The starting design is an antibody Fv that sits against a mostly helical surface of general vesicular transport factor p115.

Target sequence: MNFLRGVMGGQQSSGVQPSGAETIQKLCDRVASSTLLDDRRDAVRALKSLSKKYRLEVGTQAMDHLLNVLQTDRADSEIIGYALDTLYNVLSNDAEEAGKS

Starting design: VH: DVQLQESGPSLVKPSQTLSLTCSVTGDSIEIDRWSWIRKFPGNRLEYMGFVDFEGKSYYNPSLKSRISITRDTSKNQYYLDLNSVTTEDTATYYCANFKDGYWGQGTLVTVSA VL: DIVLTQSPATLSVTPGNSVSLSCRASQSYDLYLHWYQQKSHESPRLLIKYIKQLMSGIPSRFSGSGSGTDFTLSINSVETEDFGMYFCQQYSGYTSTFGGGTKLEIK

A model of the two together, with the target as the first chain:
Amino acid sequence: MNFLRGVMGGQQSSGVQPSGAETIQKLCDRVASSTLLDDRRDAVRALKSLSKKYRLEVGTQAMDHLLNVLQTDRADSEIIGYALDTLYNVLSNDAEEAGKS
Amino acid sequence: DVQLQESGPSLVKPSQTLSLTCSVTGDSIEIDRWSWIRKFPGNRLEYMGFVDFEGKSYYNPSLKSRISITRDTSKNQYYLDLNSVTTEDTATYYCANFKDGYWGQGTLVTVSA
Amino acid sequence: DIVLTQSPATLSVTPGNSVSLSCRASQSYDLYLHWYQQKSHESPRLLIKYIKQLMSGIPSRFSGSGSGTDFTLSINSVETEDFGMYFCQQYSGYTSTFGGGTKLEIK
């Protein structure tokens, strides 16, 4: 019954990759909910590494989380750097893609 | 529900290359670090290396002259190649994701003439 | 290179008693230290991550503690299903190491 309501990762993903939107959402959830800085840092680094391939998803799903990281994790230079690089990747590509549409 | 499954030969001759595949379902290998570990007879576990979410690979220094870990994101698979094997490489090989504690079932590889 | 030394190598216990398994690191660091259980013919099972975070589905009789170089897995009132091998693992930076293991066996 609950499987038919769009269970996105469970049995339906057996043998199937999750979508880009699902992948970015998993990372955003780790950023928002993990109490361990190292988990949040790894998640933001992964967002950075995927921000070119999944630019739309990162830009729509992760932006508020990245801004929150810049305010709440300020003592860690690595997570801040990853967050800024991710924002740069999303923002610097907007003009090119908008011009193509 | 994430699942990892190792595949490859169970018998390899000395001096050959041991090649294994880890197939991942329920999670994307484009996130996290994806590792290979082996367990020797006698229950000693050895970390071998990982490929990260940027596709870069990092190896146990004891193996770095003969190990290669690669990935194919379109297939959601990652691979182990271990060159120039000897009988001391006989072990159960696991693929694993340490962040979430996912391990494959393991595959026994015997190196024998 | 961080060496993890587990002690004792073998621990014999009567079910119902409590035990502590030790993992000592060769140097202090901010650790991702994990504890695994491995029963015969099974894959390792993650019990505790980040020193003390109990994984979902793991009985509350398991707990982890420690800091610096000294870490402990505690099992309160050991049950027959708890016998097997226990490993600690650290990972930091770009590498990882495992302890040599503690075999928990029936007395």
């Amino acid at each position: 019954m609950n499987f038919l309501r769009g269970v996105m990762g469970g049995q339906q993903s057996s043998g199937v990759q999750p979508s880009g939107a699902e992948t970015i959402q998993k990372l955003c959830d780790r950023v928002a909910s993990s109490t361990l800085l190292d988990d949040r840092r790894d998640a933001v680094r992964a967002l950075k590494s995927l921000s070119k391939k999944y630019r739309l998803e990162v830009g729509t799903q992760a932006m508020d989380h990245l801004l929150n990281v810049l305010q709440t994790d300020r003592a860690d230079s690595e997570i801040i750097g990853y967050a800024l690089d991710t924002l740069y990747n999303v923002l610097s590509n907007d003009a090119e893609e908008a011009g193509k549409s | 529900d994430v699942q990892l499954q190792e595949s490859g030969p169970s018998l390899v001759k000395p001096s050959q290359t041991l090649s294994l595949t880890c197939s991942v379902t329920g999670d994307s290998i484009e996130i996290d670090r994806w590792s290979w570990i082996r367990k020797f007879p006698g229950n000693r576990l050895e970390y071998m290396g990982f490929v990260d979410f940027e596709g870069k690979s990092y190896y146990n220094p004891s193996l770095k002259s003969r190990i290669s870990i690669t990935r194919d994101t379109s297939k959601n698979q990652y691979y182990l190649d271990l060159n120039s094997v000897t009988t001391e490489d006989t072990a159960t090989y696991y693929c694993a994701n340490f962040k979430d504690g996912y391990w494959g079932q393991g595959t026994l590889v015997t190196v024998s003439a | 290179d961080i060496v993890l030394t587990q002690s004792p190598a073998t621990l014999s216990v009567t079910p119902g008693n409590s035990v502590s398994l030790s993992c000592r690191a060769s140097q202090s660091y901010d650790l991702y230290l994990h504890w695994y259980q491995q029963k015969s013919h099974e894959s390792p099972r993650l019990l505790i991550k980040y020193i003390k975070q109990l994984m979902s589905g793991i009985p509350s009789r398991f707990s982890g503690s420690g800091s610096g170089t000294d870490f402990t897995l505690s099992i309160n009132s050991v049950e027959t299903e708890d016998f097997g091998m226990y490993f600690c693992q650290q990972y930091s930076g770009y590498t990882s190491t495992f302890g040599g293991g503690t075999k928990l066996e029936i007395k």

Numbering is sequential along each chain. Heavy I31 rests against target T23, K26 and L27, and heavy F53 against target R45, A46 and S49. Around them, acidic heavy residues pair with target K26, R30, R45 and K53, while the light chain reaches target L36, D38 and D39. All structures and binding effects here come from computation rather than experiment.

## Variant 1

What does light Q53->F, in CDR-L2, do to the starting design?

Result: Predicted binding is greatly reduced. The glutamine has no steady target contact, yet with phenylalanine the complex cannot be modelled reliably. The contacts do not explain this, and the starting design remains the incumbent, the best so far.

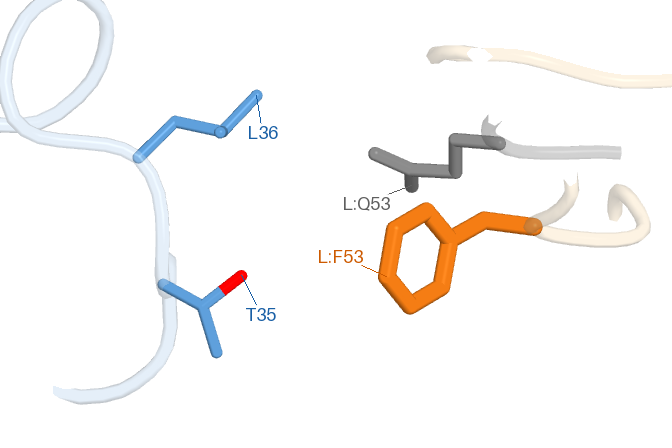
Light Q53->F near target T35 and L36, with the old side chain gray, the new one orange and target residues blue. In every panel, a dashed line is a polar contact in that particular model; only those that persist from model to model count as bonds in the text.

## Variant 2

How do heavy K99->R in CDR-H3 and light Y29->V in CDR-L1 fare together?

Result: The modelled interface improves, and this becomes the incumbent. Lysine pairs with target D39 and D42; arginine keeps the D39 salt bridge and lies against target R30 despite their like charges. Light 29 has no steady contact either way, but neither replacement can be credited alone.

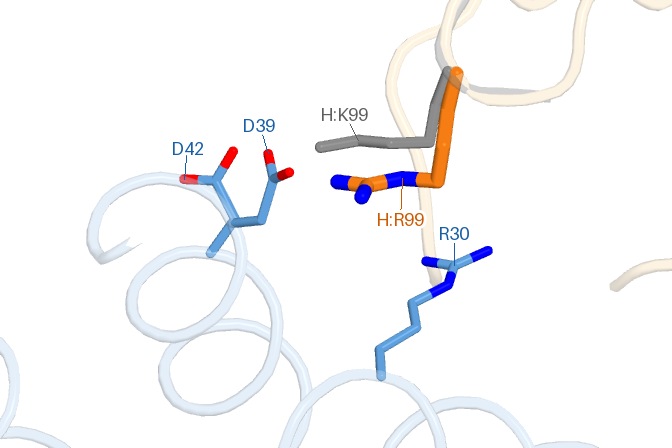
Heavy K99->R near target R30, D39 and D42, with the old binder laid onto the new pose.

## Variant 3

What follows from heavy D52->A in CDR-H2?

Result: The modelled interaction gets weaker, so aspartate stays. Alanine cannot form its salt bridge with target R45, which probably accounts for the loss.

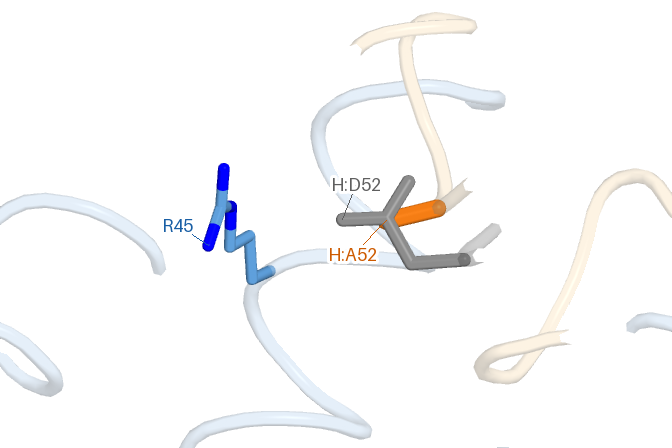
Heavy D52->A beside target R45.

## Variant 4

Does heavy K56->E, in CDR-H2, make a difference?

Result: It is predicted to strengthen binding and is kept. Neither side chain touches the target steadily, so direct contacts offer no explanation. A negative charge may better suit the basic surface around target R45.

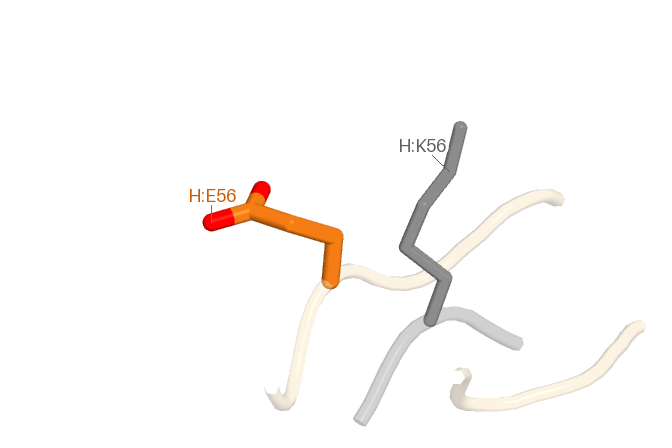
Heavy K56->E, with no target residue close enough to draw.

## Variant 5

What is the effect of heavy R33->Y in CDR-H1?

Result: It is predicted to be strongly deleterious and is dropped. Arginine forms a salt bridge with target D42, although it also lies near the positive target R45. Tyrosine yields no dependable pose, suggesting that the attraction matters more than the repulsion.

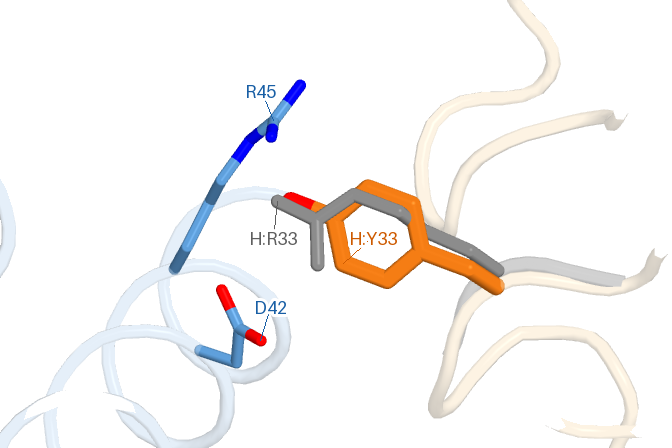
Heavy R33->Y near target D42 and R45, overlaid on the earlier pose.

## Variant 6

What happens when CDR-H1 takes heavy G26->N, E30->R, I31->F and D32->N?

Result: Predicted binding is sharply reduced, and the incumbent stands. In the incumbent, heavy E30 and D32 pair with target K53 and R30, heavy I31 nestles against target K26 and L27, and heavy G26 grazes target V16. The variant cannot be placed with confidence. Removing two acids facing basic residues is a plausible cause, though no replacement is isolated.

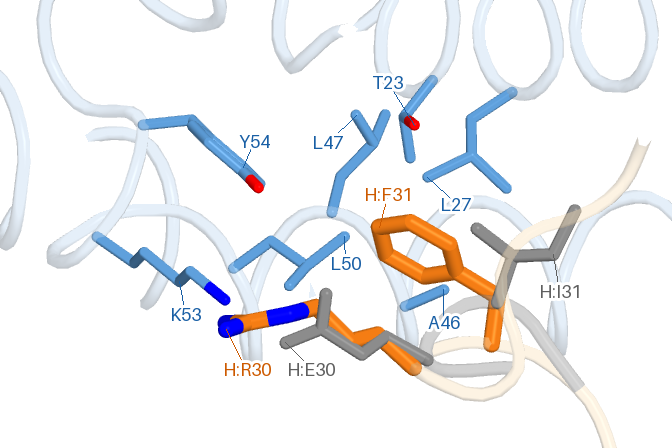
Heavy I31->F and E30->R near target L27, L50 and K53, overlaid on the earlier pose.

## Variant 7

How does the design respond to heavy R99->Y in CDR-H3 with light Q53->E in CDR-L2?

Result: The modelled interface deteriorates markedly, and neither is kept. Tyrosine lies against target R30 and D39 but gives up arginine's salt bridges to target D39 and D42. Light 53 trades contact with target L36 for a faint touch on T35. The lost charge pairing may be responsible, but the effects are not separated.

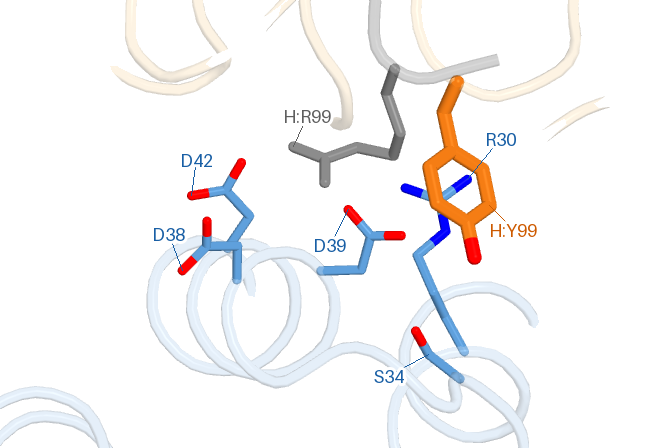
Heavy R99->Y among target R30, D39 and D42.

## Variant 8

What does light G93->R do in CDR-L3?

Result: Predicted binding is improved, and the replacement joins the incumbent. Glycine makes no steady contact, whereas arginine reaches target E78. That new salt bridge appears to outweigh the like charge of nearby target R41.

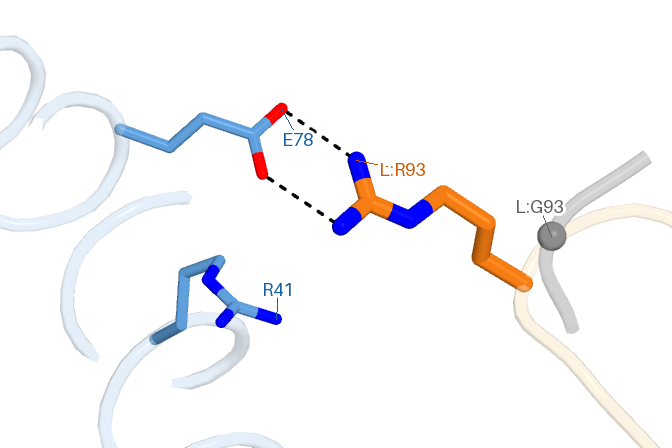
Light G93->R with target R41 and E78.

## Variant 9

How does heavy F53->S, in CDR-H2, compare with the incumbent?

Result: It is predicted to weaken binding and is set aside. Phenylalanine covers target D42, R45 and A46; serine retains only A46 and adds a backbone hydrogen bond with target S49. Despite gains elsewhere, serine seems too small for this stretch of helix.

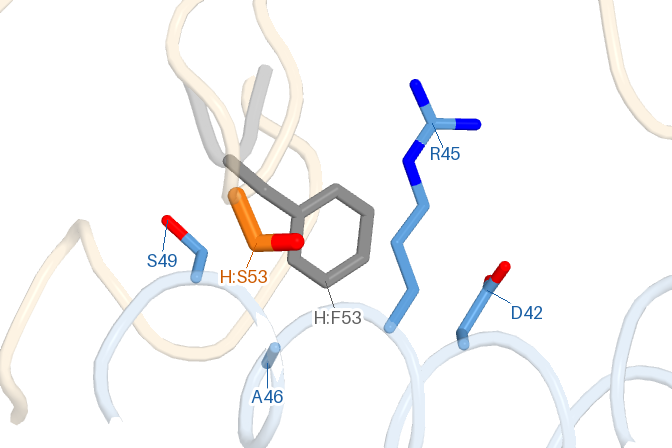
Heavy F53->S against target D42, R45, A46 and S49.

## Variant 10

What comes of pairing heavy G26->A and E30->K in CDR-H1?

Result: The modelled interaction gets much weaker, so the incumbent holds. Heavy 26 stays in marginal contact. Lysine still lies against target L50 and gains a backbone hydrogen bond with S49, but the salt bridge to target K53 disappears. Charge reversal is a likely contributor, though losing glycine's flexibility could also matter.

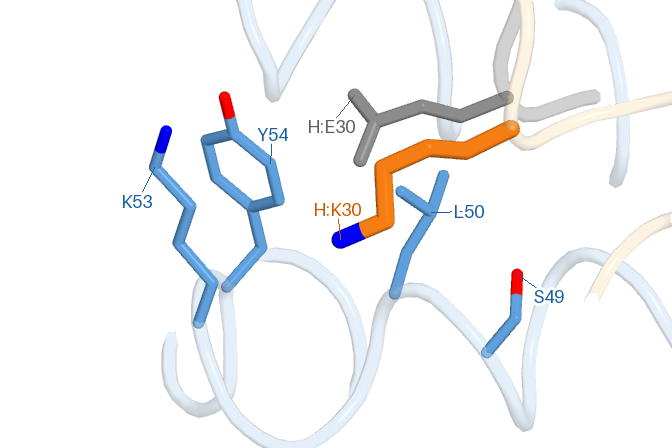
Heavy E30->K near target S49, L50, K53 and Y54.

## Variant 11

Where do heavy S28->F in CDR-H1 and heavy D52->Y in CDR-H2 lead?

Result: The pair is predicted to be highly deleterious and is discarded. Phenylalanine makes fuller contact than serine with target Q17, P18 and T23. Tyrosine touches target R45 without aspartate's salt bridge, and heavy E30 loses its own to target K53. Although heavy E56 now pairs with target R45, the outcome fits variant 3 in suggesting that heavy 52 needs its acid.

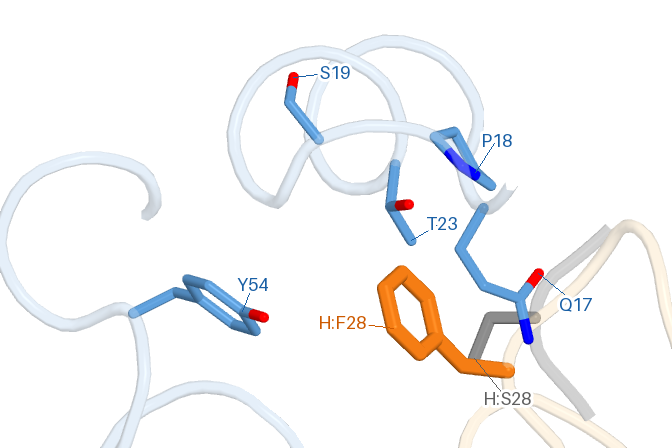
Heavy S28->F near target Q17, P18 and T23.

## Variant 12

What is the combined effect of heavy S28->I (CDR-H1), heavy F53->M (CDR-H2), light L31->I (CDR-L1) and light Q53->E (CDR-L2)?

Result: The modelled interaction gets stronger, and all four are carried forward. Heavy I28 settles against target Q17, T23 and L50, where serine made only glancing contacts. Heavy M53 preserves the ring's contacts and adds a backbone hydrogen bond with target S49. Light I31 sits more closely on target L36, while light E53 has no steady partner. Heavy E54 gains a salt bridge to target K48 as heavy E30 loses one to target K53. Better nonpolar fit may explain the gain, but the credit belongs to the set.

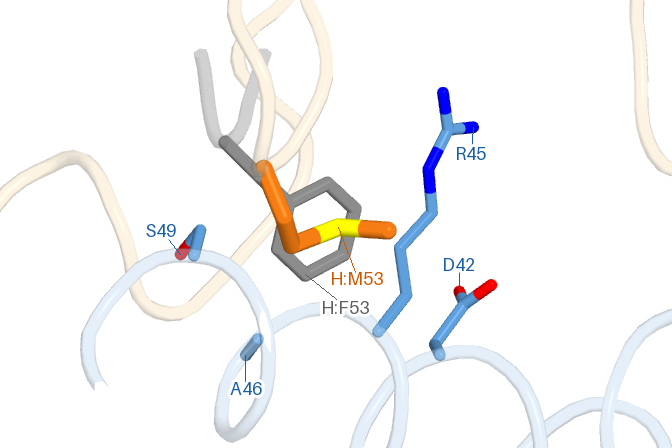
Heavy F53->M against target D42, R45, A46 and S49.

## Variant 13

How do heavy I31->R in CDR-H1 and heavy Y58->G in CDR-H2 perform?

Result: Predicted binding is reduced by a wide margin, and both are dropped. Arginine abandons isoleucine's contacts with target K26, L27 and R30 and merely brushes S33; glycine loses a faint touch on target R45. The binder shifts, and heavy D27 and I28 lose contacts too. A long cation probably fits poorly between target K26 and R30, although the glycine may contribute.

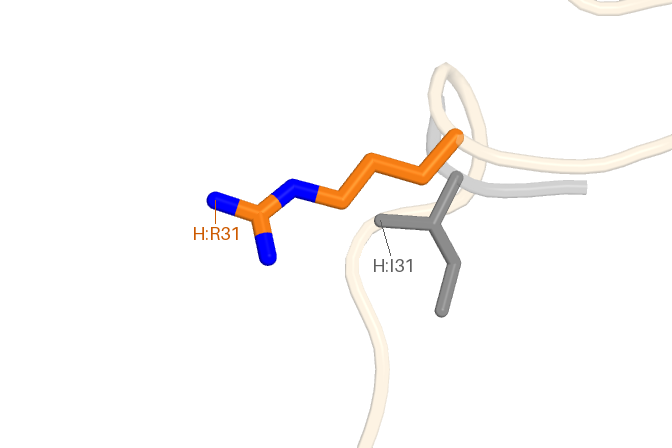
Heavy I31->R, with the old binder laid onto the new pose and no target residue close enough to draw.

## Variant 14

What does light Y50->R do in CDR-L2?

Result: It is predicted to be roughly neutral, and tyrosine stays. Both side chains rest on target L36, and a salt bridge replaces the hydrogen bond to target D39, apparently an even exchange.

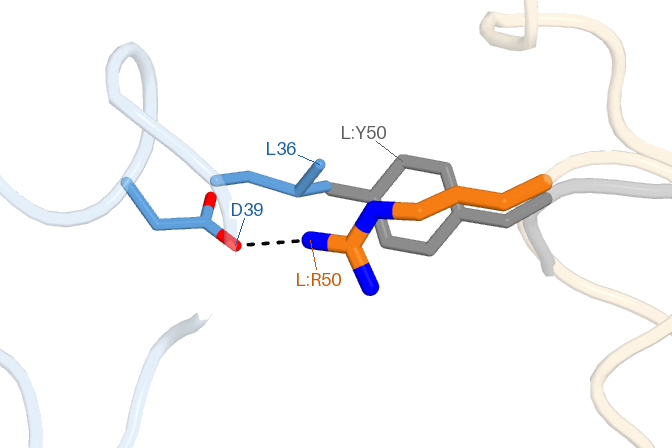
Light Y50->R beside target L36 and D39.

## Variant 15

What happens with heavy I28->M, I31->R and R33->T in CDR-H1, plus heavy E56->D in CDR-H2?

Result: The set is predicted to weaken binding severely and is not adopted. No reliable pose emerges. It alters both isoleucines that lie on the target, removes the salt bridge to target D42 and shortens an acid that skims target R45. Variants 5 and 13 cast suspicion on heavy 33 and 31, without settling the cause.

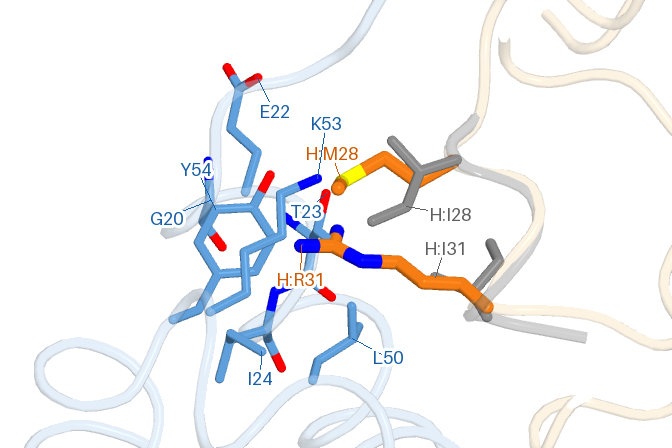
Heavy I31->R and I28->M near target T23, L50 and Y54, overlaid on the earlier pose.

## Variant 16

How do heavy R33->K in CDR-H1 and heavy M53->Q in CDR-H2 compare with the incumbent?

Result: Predicted binding is essentially unchanged, and the incumbent remains. Lysine keeps the salt bridge to target D42. Glutamine keeps methionine's contacts with target R45, A46 and S49 and hydrogen-bonds to the D42 backbone. Conserving charge at one site and reach at the other seems sufficient.

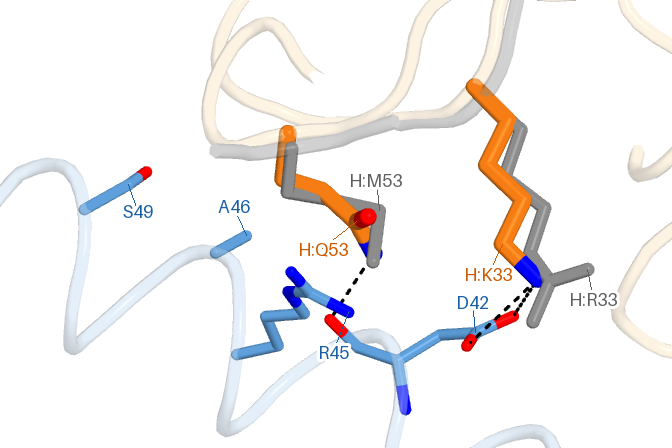
Heavy M53->Q and R33->K with target D42, R45, A46 and S49.

## What the target wants

The best design overall is variant 12, with a confidently modelled interface and predicted binding greatly improved over the start.

Final design: VH: DVQLQESGPSLVKPSQTLSLTCSVTGDIIEIDRWSWIRKFPGNRLEYMGFVDMEGESYYNPSLKSRISITRDTSKNQYYLDLNSVTTEDTATYYCANFRDGYWGQGTLVTVSA VL: DIVLTQSPATLSVTPGNSVSLSCRASQSVDIYLHWYQQKSHESPRLLIKYIKELMSGIPSRFSGSGSGTDFTLSINSVETEDFGMYFCQQYSRYTSTFGGGTKLEIK

It carries heavy S28->I, F53->M, K56->E and K99->R, with light Y29->V, L31->I, Q53->E and G93->R.

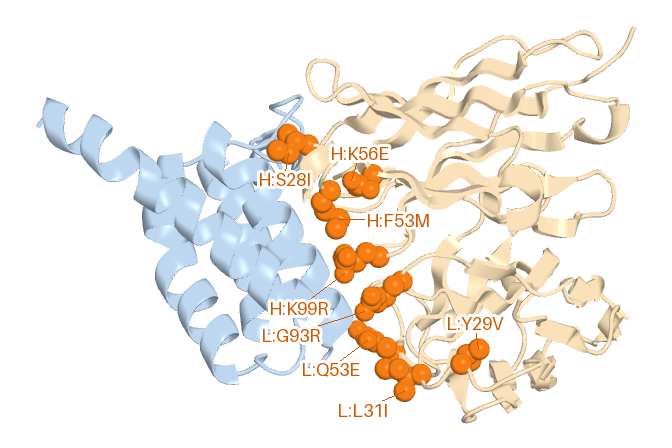
The whole final complex, with the target pale blue, the binder pale orange and side chains that differ from the start as orange spheres.

The predictions favor charges matched to each patch of the target. Acids at heavy 27, 32, 52, 54 and 100 meet target K26, R30, R45 and K48, and glutamate is preferred to lysine at nearby heavy 56. Basic side chains at heavy 33 and 99 meet target D39 and D42, and arginine at light 93 reaches target E78.

They also favor close nonpolar contact: isoleucines at heavy 28 and 31 against target T23, L27 and L50, and a side chain at heavy 53 long enough to span target D42 to A46. Light I31 and either tyrosine or arginine at light 50 cover target L36.

The replacements to avoid are those that remove the charge at heavy 33 or 52, shrink heavy 53 to serine or put phenylalanine at light 53. On the less direct evidence of combined replacements, the predictions also disfavor positive charge at heavy 30 or 31 and tyrosine at heavy 99.